# Exploring a minibinder against Hyalangium adenylate cyclase

The target was adenylate cyclase from Hyalangium.

Target sequence: MAPTSKKLARMTAVHGARKLTLHHLKRAAATVERLDDSRDTEALHDLRVELRHVRTYLRTYRKLFAGAVSAKSIEALRGFAHLTNPARDAEVHAAWLTQQSRARRSRSGAASRLRSNLTQHHAEHLQEIRERFTQDFPRLAHRLRRQVKRAKAPGKGRFGKYTAQKLRRLGQRLRQRLDRIQGPSDVERCHEARITAKRARYLLEPFEELHGAPKLLERLKALQDTLGDMHDLHVLTETLHGRSPELNSLASKAGRQLSSLYRQLQRRGFGKAGAQLDEAIAEGASTLRKAAKP

Starting binder sequence: SKEEDKREFLDAIDSLKKDYEDIIALAAEEDNEDAQKLARGNTRELIEDVKLDIKFFEIVKNYKYAEILRGIERYLRQLLYELEEKARS

The two are predicted to dock like this:
């Protein structure tokens, strides 16, 4: 049962951090059970979302969890999250190739063969994920739950104020990271910006009832999606290039789409747009801080 | 392993005991409605935690620990019923 945004903001910092983290950890553990149902096509996506939330909160509130949540548990959780990446990549690339074949009058044999290989890869990775999560994740989840429950951090004020401070810092970092992006193929800096936008969004989500929060969440999600699509197209362009004349043509198309996404990124996050986003995040942090007041 | 399961069980019992003691302290403040509301809410949360512990021990096939925890869950459900009856009077 989730508290209202104002109730959550007024909790002590450690109480709010525990509540959010435990909520998503329970959901991750429950989602693992859904992996056994081959008809449940959303289980992997949901698992990845829940693991990302848990990891974001463990990182954001690490000083509140110090002494209770071990580095070993955090590293083990990272390993489980990393395990899901190849299956997601294969799924995304296969979907893109399917969409390209629907838009063309003729079909490419090389593209169809690559799509089939990606589908096989995806199925093999799903089987590994099911086995590893079913066998090993329950004990990690059980241990993490107890560790998070034990966290004590008196004298850290209200959760909303604590989180507002973190959100303000993420906003400043996001602006800096967006300013450093040098072009559509700057994978490293785009990745850093995407992570920062994701973290800001996850900190704000529990407070979506506050004035202005839904619009800001929408802006952050759009930015995050643009950066994510750019990454996927970059990897895909690298995968396709040089294999055959058919795949080189698709690589060129993926490259043009990447350039188009970069122009979108510029409109959403560079110059004046970047400054306006930073200001919106600062306003969101201020609203959250005010909600924490008695 | 069997030794890991024992350690996890003892840790779960220690955590449960601390949460239970907090609930009883809140419930003892009989003229404090905020404390009574917290006692009811915290008891509901503790029941859910015990159910998660039961599920874990079923997954690792340590049914002895799961059965002990089911007994504890039954006790906590009776406590919640009593706290809720007190609120109705």
């Amino acid at each position: 049962m989730a508290p209202t945004s104002k109730k959550l903001a007024r909790m002590t910092a450690v109480h709010g951090a525990r509540k959010l983290t435990l909520h998503h950890l329970k959901r991750a553990a429950a989602t693992v059970e859904r992996l056994d149902d081959s008809r449940d096509t959303e289980a992997l996506h949901d698992l990845r979302v829940e693991l990302r939330h848990v990891r974001t909160y463990l990182r954001t509130y690490r000083k509140l969890f110090a002494g209770a949540v071990s580095a070993k548990s955090i590293e083990a959780l990272r390993g489980f999250a990393h395990l899901t990446n190849p299956a997601r990549d294969a799924e995304v690339h296969a979907a893109w190739l399917t969409q390209q074949s629907r838009a063309r009058r003729s079909r490419s044999g090389a593209a169809s063969r690559l799509r089939s290989n990606l589908t096989q890869h995806h199925a093999e990775h799903l089987q590994e994920i099911r086995e590893r999560f079913t066998q090993d994740f329950p004990r990690l989840a059980h241990r993490l739950r107890r560790q998070v429950k034990r966290a004590k951090a008196p004298g850290k004020g209200r959760f909303g104020k604590y989180t507002a401070q973190k959100l303000r810092r993420l906003g400043q970092r996001l602006r800096q990271r967006l300013d450093r992006i040098q072009g559509p193929s700057d994978v490293e800096r785009c990745h850093e910006a995407r992570i920062t936008a994701k973290r800001a969004r996850y900190l704000l989500e529990p407070f979506e009832e506050l004035h202005g929060a839904p619009k800001l969440l929408e802006r952050l999600k759009a930015l995050q999606d643009t950066l994510g699509d750019m990454h996927d197209l970059h990897v895909l362009t690298e995968t396709l290039h040089g294999r055959s004349p058919e795949l080189n043509s698709l690589a060129s198309k993926a490259g043009r789409q990447l350039s188009s996404l970069y122009r979108q990124l510029q409109r959403r996050g560079f110059g004046k747009a970047g400054a306006q986003l930073d200001e919106a995040i600062a306003e969101g942090a201020s609203t959250l801080r005010k909600a924490a007041k008695p | 392993s069997k030794e890991e399961d024992k350690r996890e069980f003892l840790d779960a019992i220690d955590s449960l005991k601390k949460d239970y003691e907090d609930i009883i302290a809140l419930a003892a403040e009989e003229d404090n409605e905020d404390a009574q509301k917290l006692a009811r809410g915290n008891t509901r949360e503790l029941i859910e935690d015990v159910k998660l512990d039961i599920k874990f021990f079923e997954i690792v096939k340590n049914y002895k620990y799961a059965e002990i925890l089911r007994g504890i869950e039954r006790y906590l459900r009776q406590l919640l019923y009593e706290l809720e009856e007190k609120a109705r009077s």

Every structure and outcome described here was predicted by computer, and nothing was measured in a lab.

## Mutant 1: Leucine in place of Asp49

The mutant with leucine in place of Asp49 was predicted to be far less able to bind the target. Asp49, on the binder's second helix, had formed salt bridges with the target's Arg145 and Lys149. Leucine is similar in size but uncharged, and with it the binder could not be placed reliably. The starting design remained the parent sequence, the best so far and the basis for the next mutant.

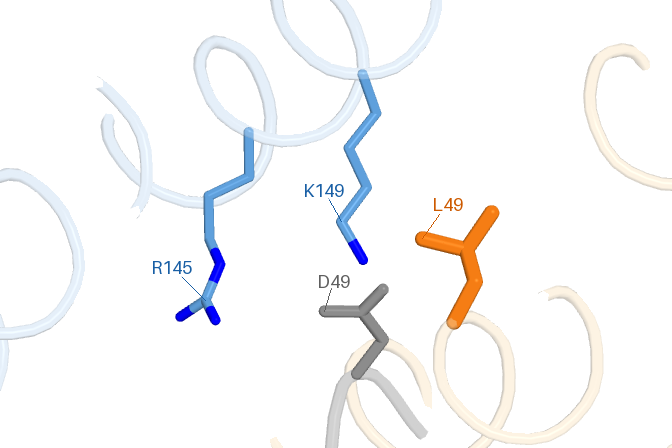
Leucine (orange) in place of Asp49 (gray), with the target's Arg145 and Lys149 in blue. Only one of the repeated predictions is pictured each time, with dashes for its possible hydrogen bonds; a bond that most other predictions lack is treated as absent in the text.

## Mutant 2: Aspartate in place of Glu8

Carrying aspartate in place of Glu8, the binder improved on the parent sequence in predicted binding. Glu8, on the first helix, had rested against the target's His142 and paired with Arg143 and Arg146. Aspartate kept the His142 contact, paired with Arg139 and Arg143, and also packed against the latter. The binder's Glu4 gained a salt bridge to Arg143 too. A shorter side chain may have seated the same charge better among these arginines, and the substitution was carried forward.

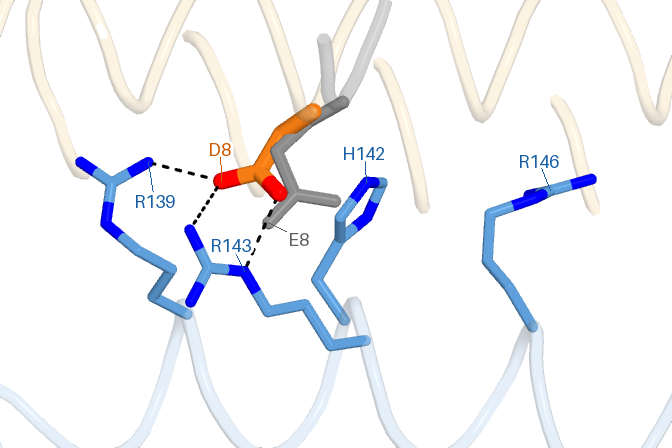
Aspartate in place of Glu8, beside the target's Arg139, His142, Arg143 and Arg146.

## Mutant 3: Lysine in place of Phe56

With lysine in place of Phe56, the binder was predicted to hold the target far less tightly. This second-helix ring had lain across the target's Pro138, Arg139 and His142, whereas the mutant had no dependable modelled position. Lysine probably sacrificed that packing while bringing positive charge to an already positive surface. Phe56 stayed.

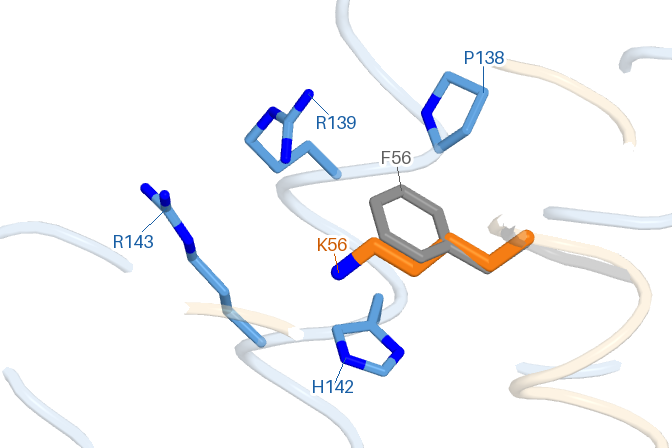
Lysine in place of Phe56, overlaid on the parent's pose beside the target's Pro138, Arg139 and His142.

## Mutant 4: Isoleucine in place of Val60

Isoleucine in place of Val60 made essentially no difference to computed binding. At this second-helix position, both side chains only grazed the target's Arg139, so the extra carbon seemed to find little to do. The parent sequence kept valine.

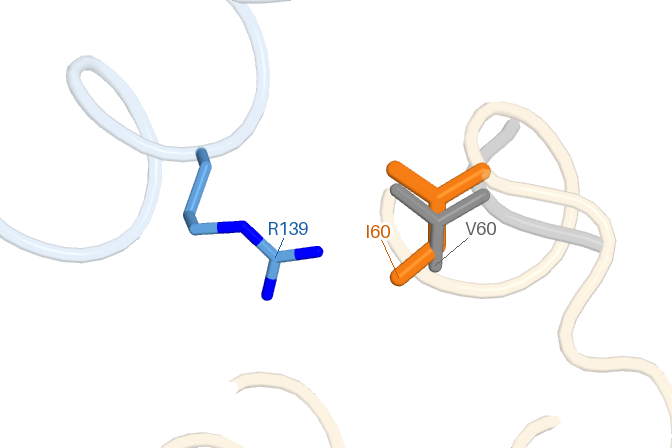
Isoleucine in place of Val60, near the target's Arg139.

## Mutant 5: Serine in place of Glu48

Relative to the parent sequence, serine in place of Glu48 made the modelled interaction neither clearly stronger nor weaker. Although next to Asp49 on the binder's second helix, neither residue made lasting contact with the target, which may be why this negative charge was dispensable. The substitution was not kept.

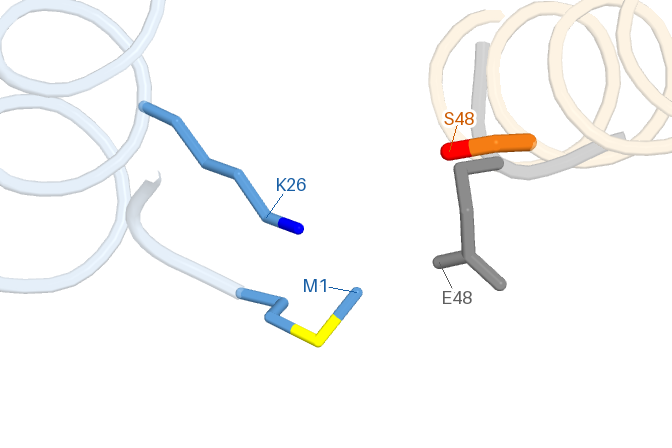
Serine in place of Glu48, shown with the target's Met1 and Lys26.

## Mutant 6: Tyrosine in place of Asp49

Once tyrosine stood in place of Asp49, the binder was expected to bind far more weakly. The ring packed against the target's Leu22, Arg145 and Lys149, but the salt bridges to Arg145 and Lys149 were gone. Broader packing apparently could not compensate for the missing charge, and Asp49 was retained.

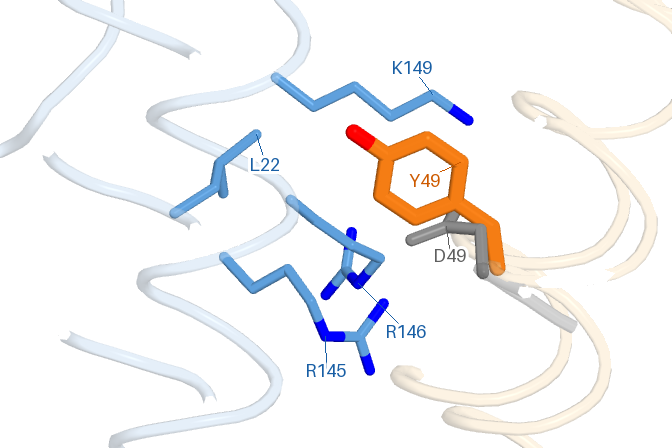
Tyrosine in place of Asp49, beside the target's Leu22, Arg145 and Lys149.

## Mutant 7: Tyrosine in place of Phe56

Tyrosine in place of Phe56 was predicted to leave the binder far less able to bind. Tyrosine preserved the packing against the target's Pro138, Arg139 and His142 and even added a hydrogen bond to Arg139, so the contacts did not explain the drop. Phenylalanine was kept.

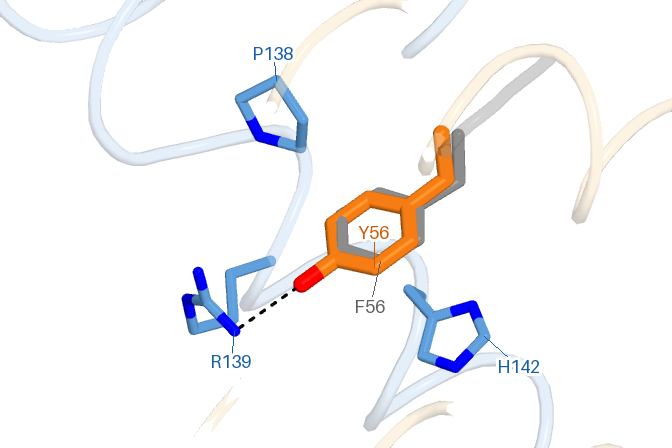
Tyrosine in place of Phe56, with the target's Pro138, Arg139 and His142.

## Mutant 8: Arginine in place of Asp53

Carrying arginine in place of Asp53, the binder was severely impaired in predicted binding. In the parent sequence, this second-helix aspartate hydrogen-bonded to the target's His142 and formed salt bridges with Arg145 and Arg146. Reversing its charge presumably turned attraction into repulsion, and no trustworthy arrangement of the complex emerged. The mutant was set aside.

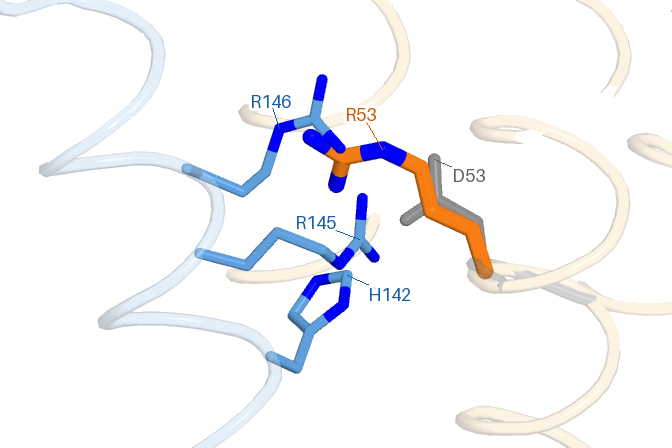
Arginine in place of Asp53, overlaid on the parent's pose near the target's His142, Arg145 and Arg146.

## Mutant 9: Arginine in place of Asp8

With arginine in place of Asp8, the modelled binder appeared to bind far less tightly. Aspartate had paired with the target's Arg139 and Arg143, and a long, positive side chain would likely be unwelcome between them. Where the mutant sat on the target was uncertain, and Asp8 stayed.

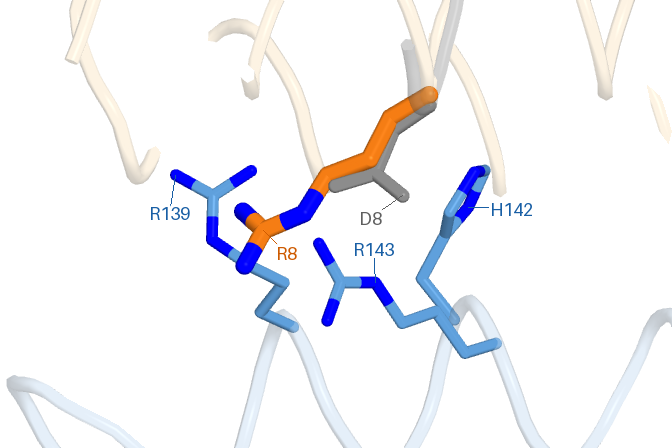
Arginine in place of Asp8, overlaid on the parent's pose near the target's Arg139, His142 and Arg143.

## Mutant 10: Glutamine in place of Asp8

Glutamine in place of Asp8 made predicted binding far weaker. Glutamine can form hydrogen bonds, but not aspartate's salt bridges to the target's Arg139 and Arg143, and the binder's placement was again unreliable. Since the similarly sized glutamate had been tolerated here, the lost charge was the likelier cause than the added length. The parent sequence was unchanged.

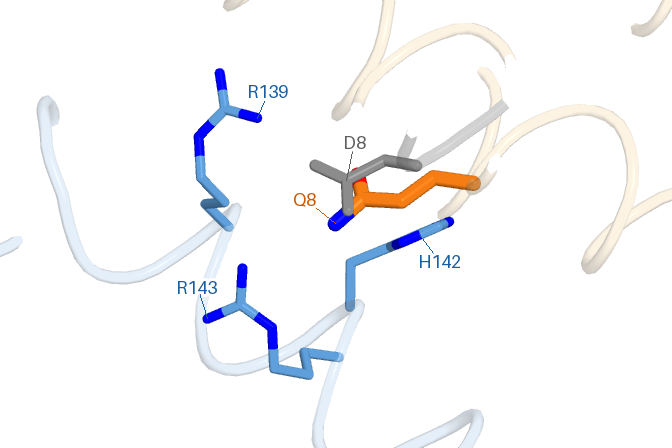
Glutamine in place of Asp8, with the target's Arg139, His142 and Arg143.

## Mutant 11: Serine in place of Asp49

Relative to the parent sequence, serine in place of Asp49 made the computed interaction weaker. Serine still touched the target's Lys149 and hydrogen-bonded to Arg145, but the salt bridges were lost. That remaining polar contact may explain why the setback was milder than with leucine or tyrosine. Aspartate kept its place.

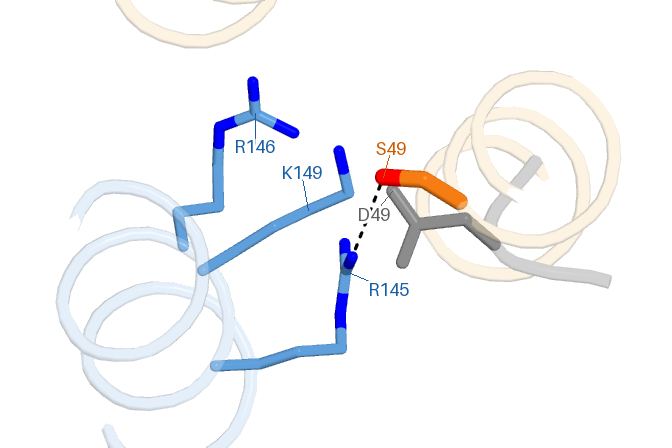
Serine in place of Asp49, beside the target's Arg145, Arg146 and Lys149.

## Mutant 12: Glutamine in place of Asp53

Once glutamine stood in place of Asp53, the binder was predicted to bind more weakly. Glutamine leaned on the target's His142 but lacked aspartate's hydrogen bond to it and the salt bridges to Arg145 and Arg146. Removing the charge cost less than reversing it, consistent with an electrostatic role for this position. Asp53 remained.

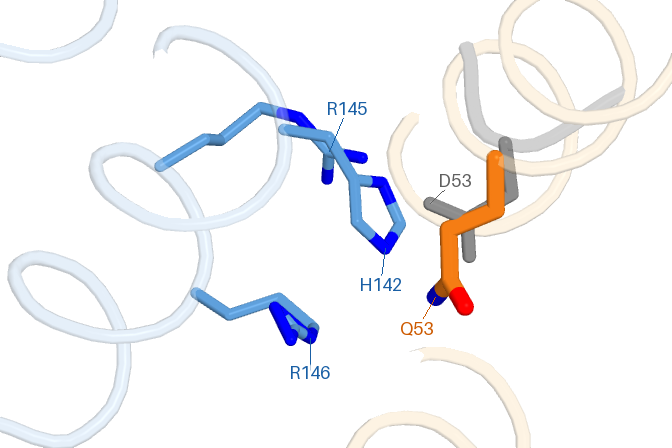
Glutamine in place of Asp53, beside the target's His142, Arg145 and Arg146.

## Mutant 13: Glutamine in place of Ser1

The mutant with glutamine in place of Ser1 was expected to be less able to bind the target. This residue sat in a loop at the binder's amino terminus and only brushed the target's Arg139 before and after, so the contacts offered no explanation. Serine was retained.

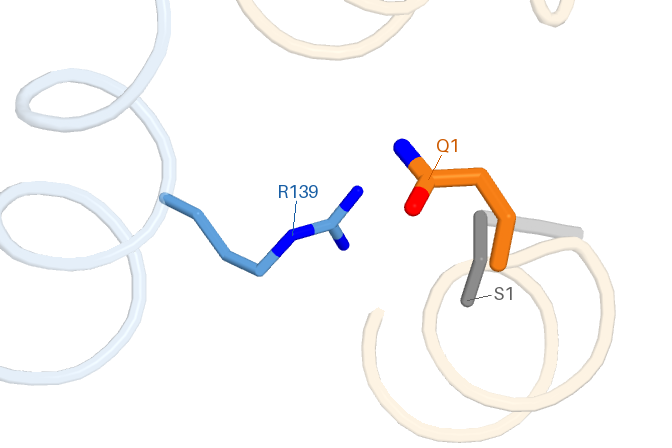
Glutamine in place of Ser1, near the target's Arg139.

## Mutant 14: Lysine in place of Asp19

Carrying lysine in place of Asp19, the binder was greatly impaired in modelled binding. The first-helix aspartate had formed a salt bridge with the target's Lys149, and the substitution put a positive charge beside that lysine instead. Elsewhere, the binder's Asp8 and Asp11 gained salt bridges to the target's Arg146, and Asp8 packed against Arg139. The repulsion apparently outweighed those gains, and the mutant was dropped.

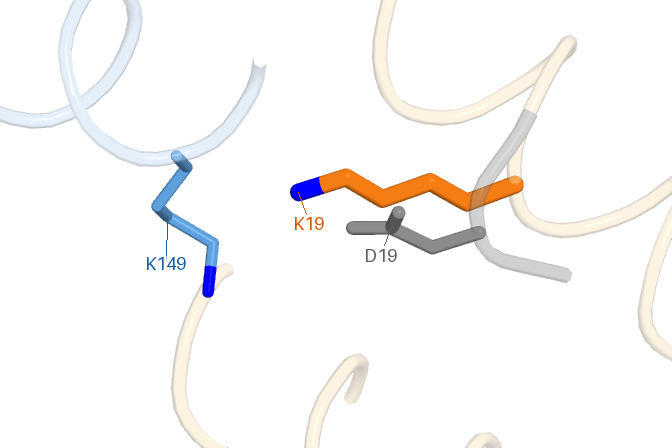
Lysine in place of Asp19, beside the target's Lys149.

## Mutant 15: Valine in place of Ala12

With valine in place of Ala12, the binder was predicted to hold the target more tightly. Alanine, on the first helix, had scarcely reached the target's Arg146, whereas valine packed against it, and the binder's Asp11 gained a salt bridge to the same arginine. Arginine has a hydrocarbon stem beneath its charged tip, which may suit a larger nonpolar neighbour.

There were losses too: the binder's Asp8 stopped packing against the target's Arg143, Asp19 lost its salt bridge to Lys149, and Asp49 lost its bridge to Arg145. The gains around Arg146 seemed to matter more, and Val12 joined Asp8 in the parent sequence.

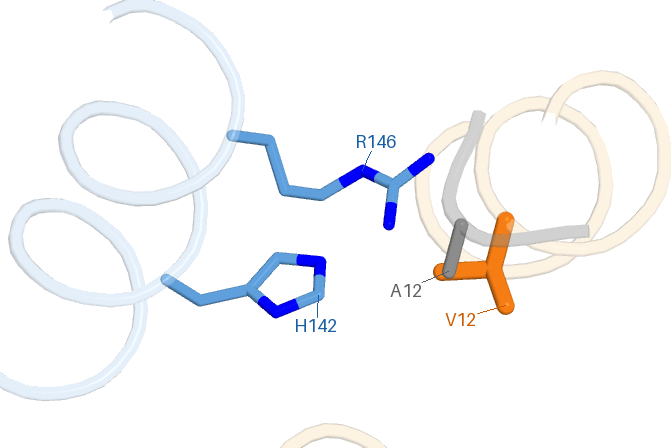
Valine in place of Ala12, beside the target's His142 and Arg146.

## Mutant 16: Isoleucine in place of Val60

Isoleucine in place of Val60, now tried alongside Val12, left predicted binding about the same. Either residue again just skimmed the target's Arg139, suggesting that the position still lay at the edge of the interface. Valine stayed.

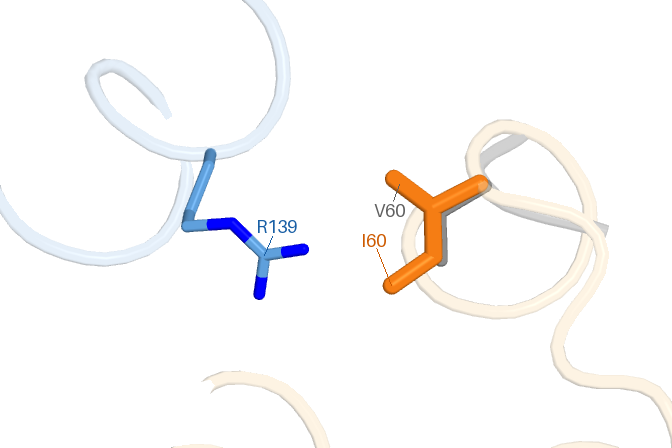
Isoleucine in place of Val60, shown with the target's Arg139.

## What the predictions favored

The best design carried aspartate in place of Glu8 and valine in place of Ala12. Its predicted binding was far better than the starting design's, and its interface was modelled with confidence.

Final binder sequence: SKEEDKRDFLDVIDSLKKDYEDIIALAAEEDNEDAQKLARGNTRELIEDVKLDIKFFEIVKNYKYAEILRGIERYLRQLLYELEEKARS

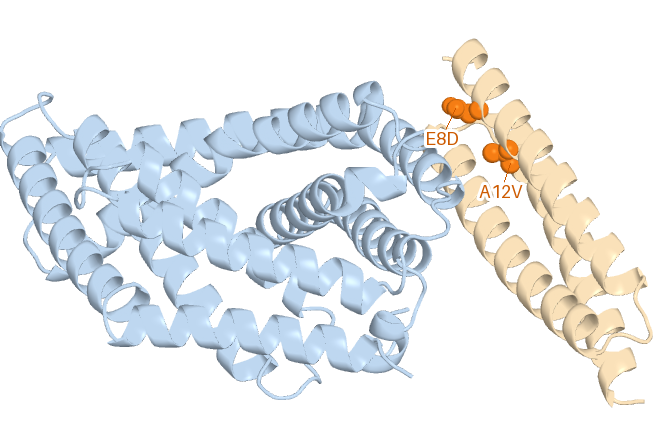
The final complex, with the target pale blue, the binder pale orange and the substituted Asp8 and Val12 side chains as orange spheres.

The target presented a positively charged helical face, and the predictions favored meeting it with aspartates at binder positions 8, 49 and 53. In the final complex, Asp8 paired with the target's Arg139 and Arg143, Asp49 with Lys149, and Asp53 with Arg145 and Arg146. The binder's Glu4, Asp5 and Asp11 added salt bridges to this face, and its Lys55 paired with the target's Glu33, though none of these was varied.

Among those charges, the predictions favored specific nonpolar side chains: phenylalanine at position 56, against the target's Pro138, Arg139 and His142, and valine at position 12, against Arg146. The binder's Leu52 and Ile59 supplied further, untested packing, while the substitutions tried at 48 and 60 mattered little.

The predictions argued against positive charge at binder positions 8, 19, 53 and 56, neutral replacements for the aspartates at 8, 49 and 53, glutamine at position 1, and even the single added hydroxyl of tyrosine at 56.